Researcher: Which target is this, and which binder does the work begin from?

Modeller: The target is a 2'-5' RNA ligase from Hymenobacteraceae, possibly one domain of it. Its sequence is: MIAITSLLDKQTSERVSELTQLLEDKFGLNGVKITPYPHLTLLTAEIPDMEELKQYLELTCYEAQNFKIRTTGLGIFPGEHPVIYIPVLRTPPLNQFHGRLHSDVSEMSTEMGVYYNTNLWLPHITLALGDTTPPILGPVLSFLCQFNFNWEITLDNLTILQKCGEYYLKDEEFRFGRRELIY
The binder is a small helical protein. The starting design is: SDEEELEELALEFYILAEEVFIYQGGDISEEFMELFQEMLEIIKNGEPDEELFERFRAAVRSQ

Folding the sequences together gives this model.
Amino acid sequence: MIAITSLLDKQTSERVSELTQLLEDKFGLNGVKITPYPHLTLLTAEIPDMEELKQYLELTCYEAQNFKIRTTGLGIFPGEHPVIYIPVLRTPPLNQFHGRLHSDVSEMSTEMGVYYNTNLWLPHITLALGDTTPPILGPVLSFLCQFNFNWEITLDNLTILQKCGEYYLKDEEFRFGRRELIY
Amino acid sequence: SDEEELEELALEFYILAEEVFIYQGGDISEEFMELFQEMLEIIKNGEPDEELFERFRAAVRSQ
Repeated sequence: MIAITSLLDKQTSERVSELTQLLEDKFGLNGVKITPYPHLTLLTAEIPDMEELKQYLELTCYEAQNFKIRTTGLGIFPGEHPVIYIPVLRTPPLNQFHGRLHSDVSEMSTEMGVYYNTNLWLPHITLALGDTTPPILGPVLSFLCQFNFNWEITLDNLTILQKCGEYYLKDEEFRFGRRELIY
Repeated sequence: SDEEELEELALEFYILAEEVFIYQGGDISEEFMELFQEMLEIIKNGEPDEELFERFRAAVRSQ
């Protein structure tokens, strides 16, 4: 199972890291800090031929233009350890990009993560996970209400995330080449 | 490098765990939580453990 993600731009990554540090300082929440990489997950898949996927991503990203995505609000995924997140809006450029990527990757895959299907995908940036409980939601959300979550983010990369031999490491970041992309 | 390998392990672990908490939050098994906590410890201590991580992957698939 691999994940195709986009790492957030520098400004947005810094904003997210500042918020997660505040959540740790005030509430002891640090489950999200197991990685320093704020990100947006676009899909997960089982890929039998990783070289085919890398070649596809290299070409697709070389021809892609950077584009803007937008966030607004706060949300939770309920449960015994609820997830607190910033929703990402499914604007037409993001939907088109995701739909093409998902369709193309599905032709190379033996299984696609169902939660990233175009009918189900809820794009988001996570602020807390793992060490939350329902009683903490009220205080945390009240605290977070003082901040602005209406952000514009430049999406400029696809990054493969997998722990496997050296062939699948983080150096699989594919930067957009700034060539014209059909809207 | 060992630092790069640990960062990649932590990010993969995070994404797999996030799927469980988001989509199966009402049905989290004791086995998953035990392995999740063990994985947090090895990542915090900077000592990757491939065998433990494969067990964690299997627990995610069993969710």
All the structures here are computed models, and the binding outcomes are likewise estimated from predicted interface scores; nothing has been measured.

Researcher: How does the starting design sit on the target?

Modeller: The prediction gives no placement worth trusting, so I can't say which of its residues touch what. It is the current lead only because it comes first.

Researcher: Take Tyr14→Phe, in the binder's helix 1. Does it confer improved recognition of the target?

Modeller: Tyr14 has no readable contacts beforehand. Yes, recognition is predicted to improve, and this candidate becomes the current lead. Phe14 now lies against target residues Val32, Ile34, Thr35, His39, Thr126 and Leu129. The likely reason is that a ring without a hydroxyl suits this largely greasy patch better.

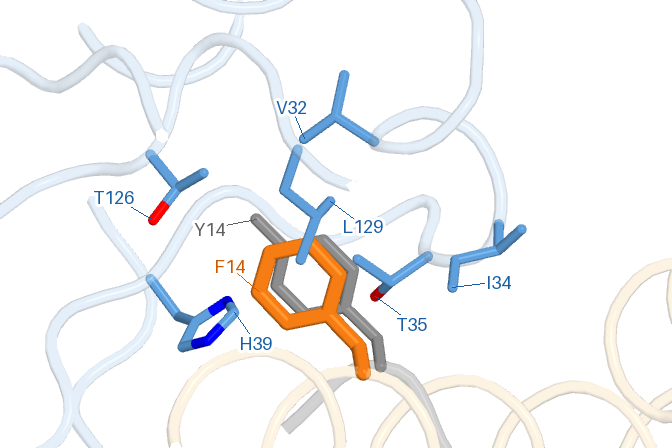
Close-up of Tyr14→Phe, with the old side chain gray, the new one orange and target residues Val32, Ile34, Thr35, His39, Thr126 and Leu129 blue. Each close-up shows one of several predicted models, with close polar atoms joined by dashes; some don't hold up in repeat predictions, and the text doesn't count them.

Researcher: Next, three helix 1 mutations together: Leu11→Met, Phe13→Val and Glu18→Ala. In the current lead, Leu11 touches the target's Thr35, Tyr37 and Leu161, and Phe13 touches Ile34. Glu18 hydrogen-bonds to His124 and Thr126 and rests on Leu129. Tell me if the set compromises binding.

Modeller: Yes, binding is predicted to be badly compromised, and the lead stays as it was. The candidate has no reliable placement, so its new contacts can't be read. Alanine can't make Glu18's side-chain hydrogen bonds, and valine is smaller than phenylalanine. Either could contribute, but the three changes can't be separated.

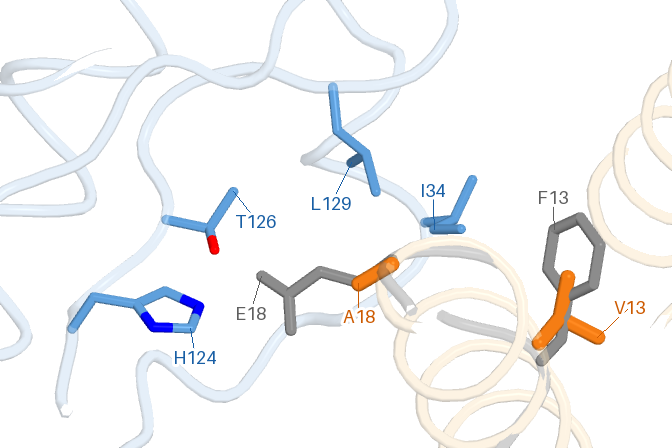
Close-up of Glu18→Ala and Phe13→Val, the variant laid onto the earlier design's pose, with target residues Ile34, His124, Thr126 and Leu129.

Researcher: How do Ile28→Met and Met33→Thr change affinity for the target? Ile28, in a binder loop, only grazes the target's Glu80 and His81, while Met33, in helix 2, rests on His81.

Modeller: Together they probably lower it, so the lead is unchanged. Again the model offers no dependable pose to compare. Threonine is shorter and more polar than methionine, which may weaken the contact with His81, though Ile28→Met could matter as well.

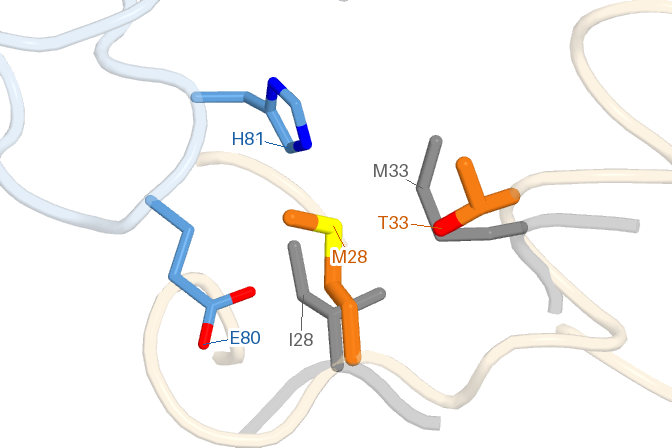
Close-up of Ile28→Met and Met33→Thr, with target residues Glu80 and His81.

Researcher: Now Glu12→Gln with Met33→Gln. The Glu12 side chain, in helix 1, hydrogen-bonds to the backbone of the target's Lys163, and Met33 still sits on His81. Does the pair confer improved recognition?

Modeller: No, recognition is predicted to worsen, and the pair is dropped. No trustworthy contacts emerge for either glutamine. Glu12→Gln removes a negative charge near a lysine, which may be part of the cost, but Met33 changes too.

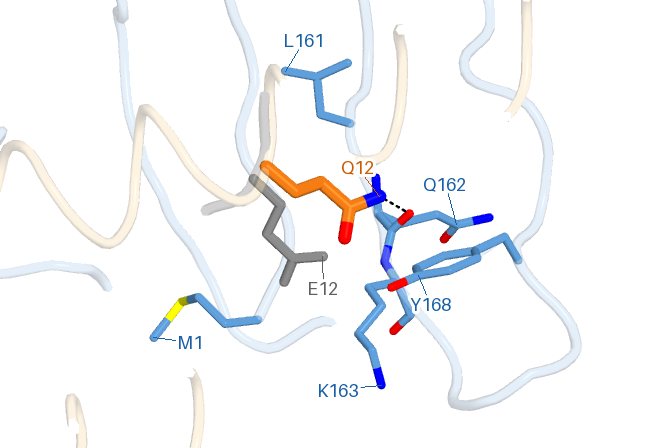
Close-up of Glu12→Gln, with target residues Met1, Leu161, Gln162, Lys163 and Tyr168.

Researcher: What if the charge at 12 is kept but the side chain shortened? Tell me if Glu12→Asp, made with Phe36→Met, compromises binding. Glu12 has that same bond to Lys163's backbone, and Phe36, in helix 2, rests on the target's Gly130.

Modeller: Yes, the model expects a large loss of binding, and the lead stands. The pose is too uncertain to show what replaces the old contacts. Aspartate may be too short to reach as glutamate does, but the loss of the ring at 36 is an equally open explanation.

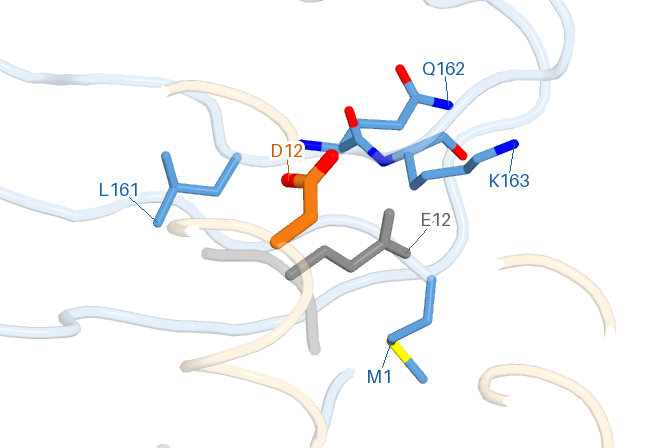
Close-up of Glu12→Asp, with target residues Met1, Leu161, Gln162 and Lys163.

Researcher: How do Glu8→Ala, Leu11→Phe and Lys44→Leu change affinity? Glu8, in helix 1, has only a glancing contact with the target's Gln162. Leu11 touches Thr35, Tyr37 and Leu161, and Lys44, in helix 2, just reaches Asn30.

Modeller: Together they probably raise it, and by a wide margin, so all three join Phe14 in the current lead. Ala8 now rests on the target's Gln162, Tyr168 and Leu169. Phe11 reaches Thr5, Thr35, His39 and Leu161, and Leu44 lies along Lys33. Exchanging two charged side chains for nonpolar ones and adding a ring may build a broader greasy surface. Which change matters most is unknown.

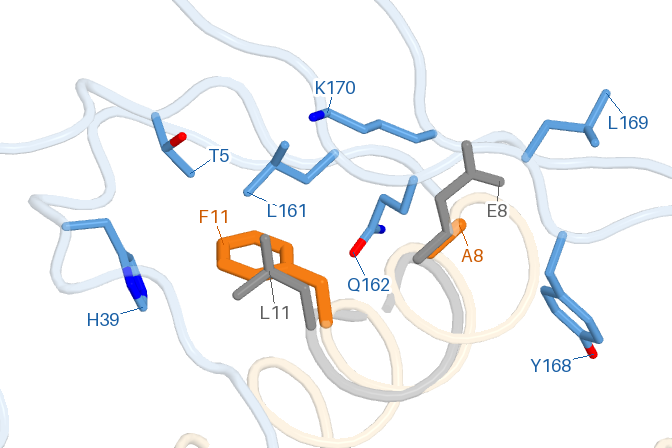
Close-up of Leu11→Phe and Glu8→Ala, with target residues Thr5, His39, Leu161, Gln162, Tyr168, Leu169 and Lys170.

Researcher: Return to position 14, with Phe14→Leu alone. Phe14 covers Val32, Ile34, Thr35, His39, Thr126 and Leu129 on the target. Does leucine confer improved recognition?

Modeller: No, recognition is predicted to worsen sharply, and Phe14 stays. Leu14 keeps Ile34, Thr35, His39 and Leu129 but gives up Val32 and Thr126. Since this is a single mutation, the loss belongs to it. Leucine probably lacks the size and flat aromatic face to cover the whole patch.

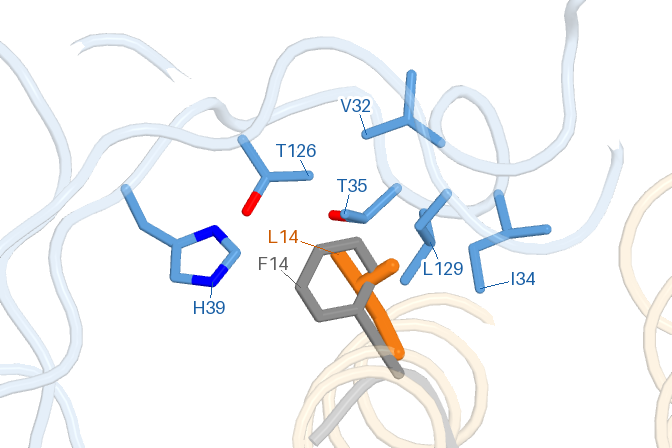
Close-up of Phe14→Leu, with target residues Val32, Ile34, Thr35, His39, Thr126 and Leu129.

Researcher: Tell me if Tyr23→His with Leu40→Thr compromises binding. Tyr23, near the end of helix 1, rests on the target's Tyr115; Leu40, in helix 2, touches Gly31 and Ile34.

Modeller: Yes, binding is predicted to be compromised, and neither mutation is kept. His23 still meets Tyr115, and Thr40 holds Ile34 but loses Gly31. Elsewhere, Ala10 lets go of Ile34, and the Ile28 backbone loses its hydrogen bond to Glu80. Histidine is smaller and more polar than tyrosine, so it may make a poorer partner for Tyr115, but the pair leaves that unproven.

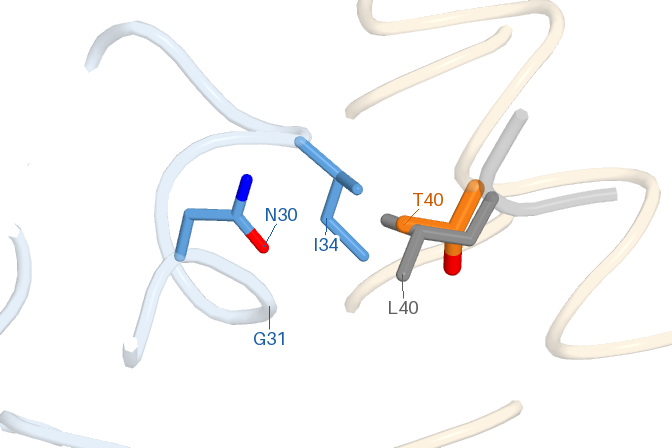
Close-up of Leu40→Thr, with target residues Asn30, Gly31 and Ile34.

Researcher: How do Glu12→Gln and Gln24→Lys change affinity? In the current lead, Glu12 lies against the target's Gln162, and Gln24, in a loop, has no lasting contact.

Modeller: They probably lower it a great deal, so the lead holds. Oddly, Gln12 looks well placed: it touches Gln162 and Lys163 and hydrogen-bonds to Lys163's backbone. Lys24 merely skims Tyr115. The local contacts don't explain the size of the drop.

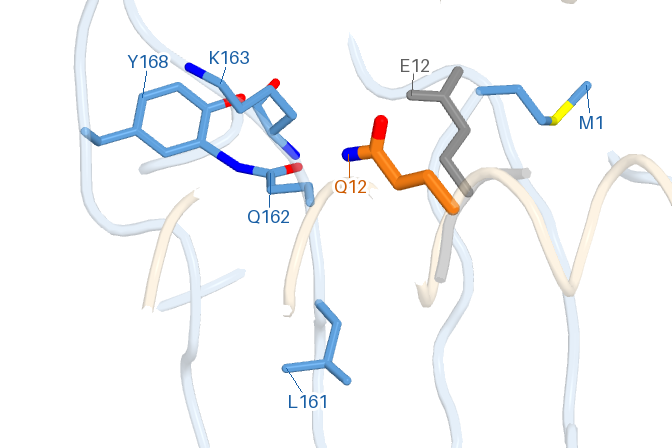
Close-up of Glu12→Gln in the candidate that also carries Gln24→Lys, with target residues Met1, Leu161, Gln162, Lys163 and Tyr168.

Researcher: Does Phe13→Leu, on its own, confer improved recognition? Phe13 is in helix 1 and touches the target's Ile34.

Modeller: No, recognition is predicted to worsen, and Phe13 remains. Leu13 still touches Ile34, and a few contacts even appear elsewhere, so counting neighbours would mislead here. The smaller, non-aromatic side chain may simply fill the space less well.

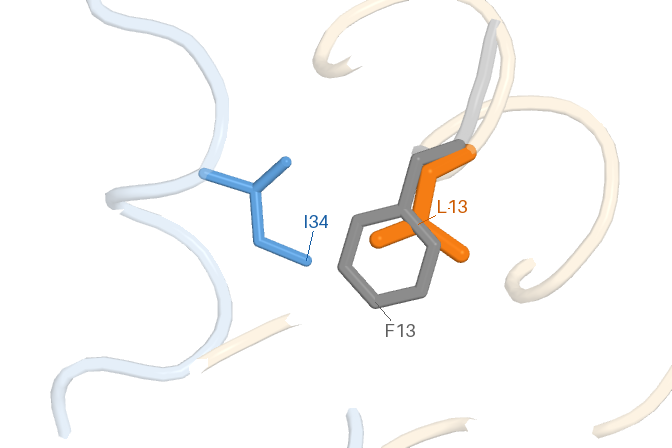
Close-up of Phe13→Leu, with target residue Ile34.

Researcher: Tell me if Glu12→Gln, Tyr23→His and Gln24→Lys compromise binding as a trio. Glu12 rests on Gln162, Tyr23 on Tyr115, and Gln24 on nothing steady.

Modeller: Yes, severely, by prediction, and the lead is untouched. Gln12 has only light contact with Leu161, Gln162 and Lys163. His23 keeps Tyr115, and Lys24 finds no stable partner. Phe11 also loses Thr35, and Ala10 loses Ile34. Losing the negative charge at 12 may hurt, but three changes arrive at once.

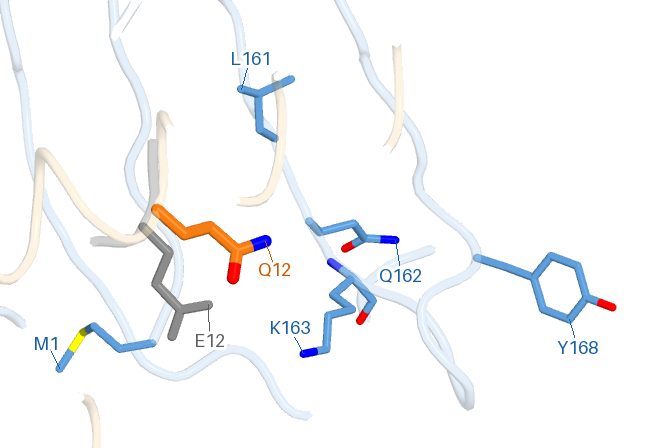
Close-up of Glu12→Gln in the candidate that also carries Tyr23→His and Gln24→Lys, with target residues Met1, Leu161, Gln162, Lys163 and Tyr168.

Researcher: How do Leu9→Phe and Gly25→Ala change affinity? Leu9, in helix 1, has no steady target contact. Gly25, in a loop, forms a backbone-to-backbone hydrogen bond with the target's Glu80.

Modeller: They probably lower it strongly, so both are discarded. Phe9 still finds no steady contact. Ala25 loses the Glu80 bond and only brushes Pro78 and Gly79, while Ile28's backbone bond to Glu80 goes too. Even alanine's small side chain may be too much at 25, though Leu9→Phe can't be excluded as a cause.

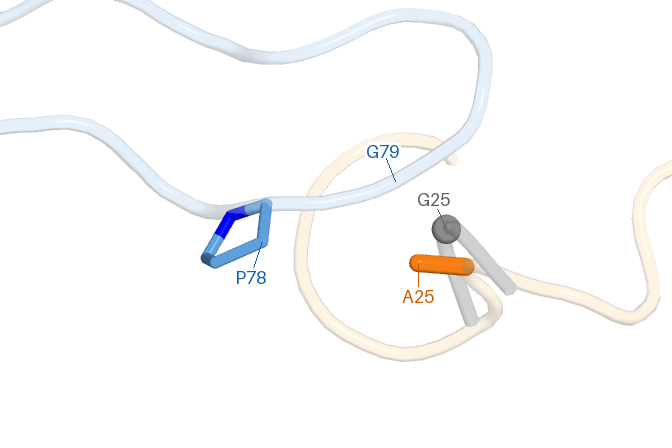
Close-up of Gly25→Ala, with target residues Pro78 and Gly79.

Researcher: Leu40→Thr comes up again, this time with Ala10→Gly. Ala10, in helix 1, touches the target's Ile34, and Leu40 touches Gly31 and Ile34. Does this pair confer improved recognition?

Modeller: Yes, recognition is predicted to improve, and both mutations enter the current lead. Gly10 has just a slight contact with Ile34, and Thr40 keeps Ile34 without Gly31. Meanwhile Leu44 gains Ile34, Leu16 reaches Met1 and Glu19 reaches Tyr115. Smaller side chains may relieve crowding around Ile34, but the benefit can't be assigned to one of them.

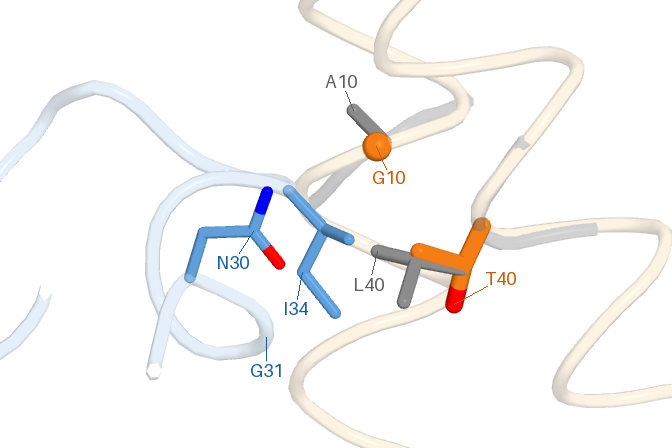
Close-up of Leu40→Thr and Ala10→Gly, with target residues Asn30, Gly31 and Ile34.

Researcher: Tell me if Thr40→Ile alone compromises binding. Thr40 now rests on the target's Ile34.

Modeller: Yes, a large loss is predicted, and Thr40 stays. Ile40 touches Ile34 just as threonine does, but Leu44 loses Ile34, and both Ala8 and Glu12 lose Gln162. The bulkier, fully nonpolar side chain may fit less well here, although the contact at 40 itself doesn't show why.

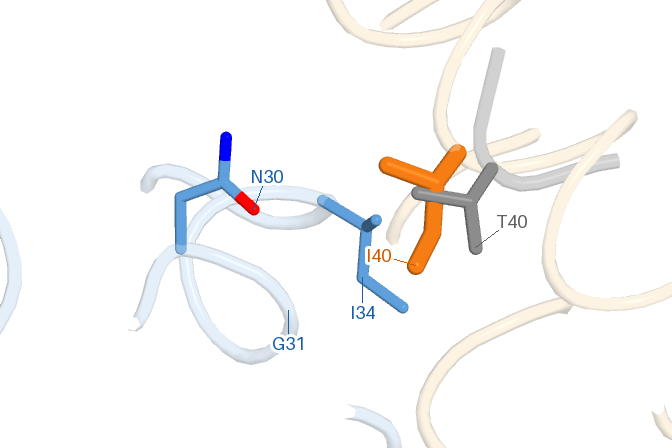
Close-up of Thr40→Ile, with target residues Asn30, Gly31 and Ile34.

Researcher: How does Glu12→Leu, by itself, change affinity? Glu12 lies against the target's Gln162.

Modeller: It probably lowers it, so Glu12 is retained. Leu12 turns to Met1 and Leu169, and Phe11 picks up Leu7 and Tyr37, while Ala8 loses Gln162 and Leu44 loses Ile34. A greasy side chain likely suits the polar surroundings of Gln162 and Lys163 less than a charged one.

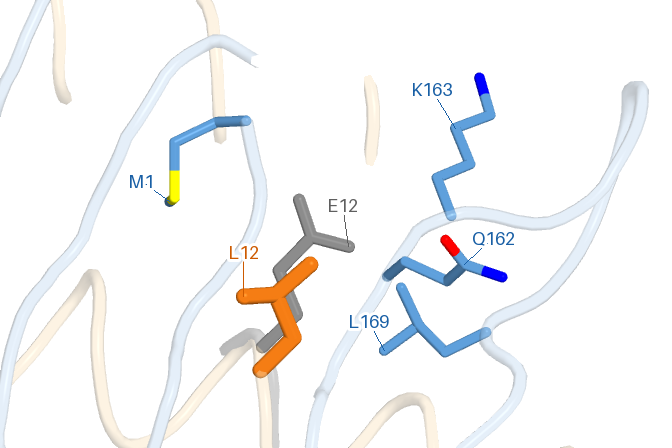
Close-up of Glu12→Leu, with target residues Met1, Gln162, Lys163 and Leu169.

Researcher: Does Ala8→Val with Phe11→Leu confer improved recognition? Ala8 touches Gln162 and Tyr168; Phe11 touches Thr5, Thr35, His39 and Leu161.

Modeller: No, recognition is predicted to fall steeply, and the lead keeps Ala8 and Phe11. Val8 shifts to Lys170, and Leu11 retains Thr35 and Leu161 but loses Thr5 and His39. The missing ring at 11 plausibly costs coverage, with the added bulk at 8 a possible second factor.

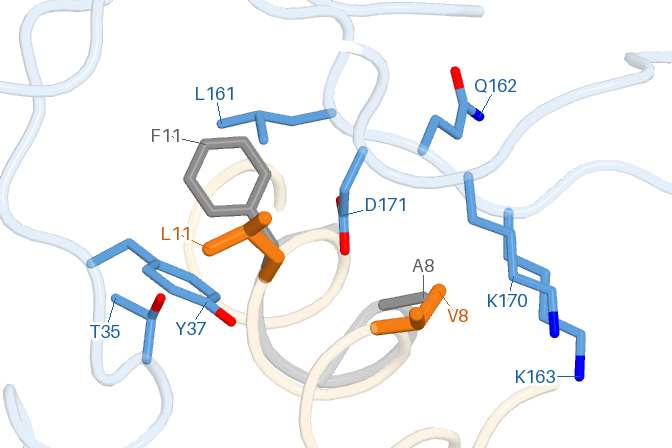
Close-up of Phe11→Leu and Ala8→Val, with target residues Thr35, Tyr37, Leu161, Gln162, Lys163, Lys170 and Asp171.

Researcher: Tell me if Ala8→Gly, Phe21→Leu and Met33→Glu compromise binding. Ala8 touches Gln162 and Tyr168, Phe21, in helix 1, touches His81 and Gly130, and Met33 rests on His81.

Modeller: Yes, binding is predicted to be compromised, and the lead is unchanged. Gly8 has only a faint contact with Leu169. Leu21 keeps His81 and swaps Gly130 for Leu129, and Glu33 gains a hydrogen bond to His81. That bond doesn't rescue the candidate. Gly25 also loses its backbone bond to Glu80, and the smaller side chains at 8 and 21 may cover less surface.

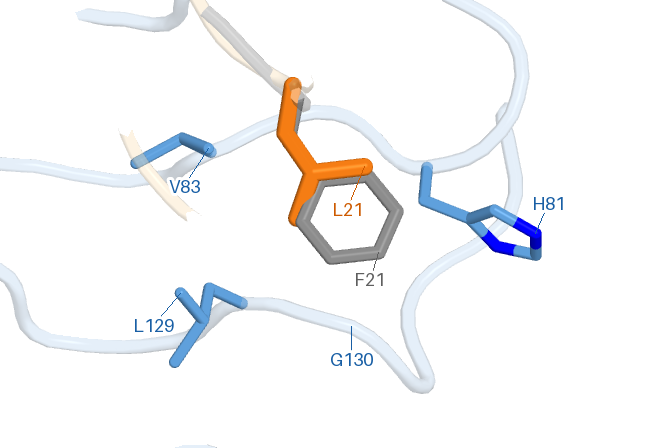
Close-up of Phe21→Leu, with target residues His81, Val83, Leu129 and Gly130.

Researcher: Which candidate ends up as the overall best?

Modeller: The one with Glu8→Ala, Ala10→Gly, Leu11→Phe, Tyr14→Phe, Leu40→Thr and Lys44→Leu. It is predicted to bind far better than the starting design, and its modelled pose is now a confident one. Its sequence is: SDEEELEALGFEFFILAEEVFIYQGGDISEEFMELFQEMTEIILNGEPDEELFERFRAAVRSQ

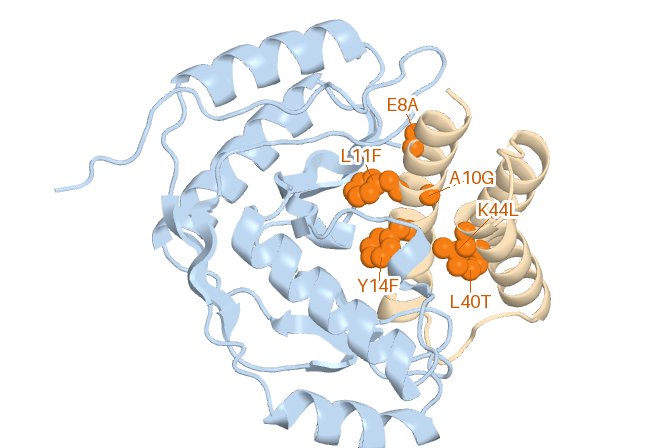
The whole final complex, with the target pale blue, the binder pale orange and the side chains that differ from the start shown as orange spheres.

Researcher: So what does this target want from a binder?

Modeller: The predictions favor a helix 1 with a strong aromatic face. Position 14 is the clearest case: phenylalanine beats both tyrosine and leucine in single changes, over the patch from Val32 to Leu129. Phe13 beats leucine against Ile34. Phe11 is favored too, though only in combinations.

Position 12 wants glutamate beside Gln162 and Lys163. Leucine loses on its own, while glutamine and aspartate lose only in company. Position 8 seems to want something small and nonpolar, with alanine favored over glutamate, valine and glycine, but always alongside other changes.

Around Ile34, threonine at 40 is clearly preferred to isoleucine; glycine at 10 and leucine at 44 come with winning sets. Keeping Glu18 for His124 and Thr126, Tyr23 for Tyr115, Phe21 and Met33 for His81, and Gly25 for the Glu80 backbone is the safer choice, though none of these is tested alone.

What the predictions advise against is trimming the aromatic residues, adding bulk at 40, or putting a greasy side chain at 12. They also warn against trusting a new contact by itself: several candidates gain contacts and are still predicted to bind worse.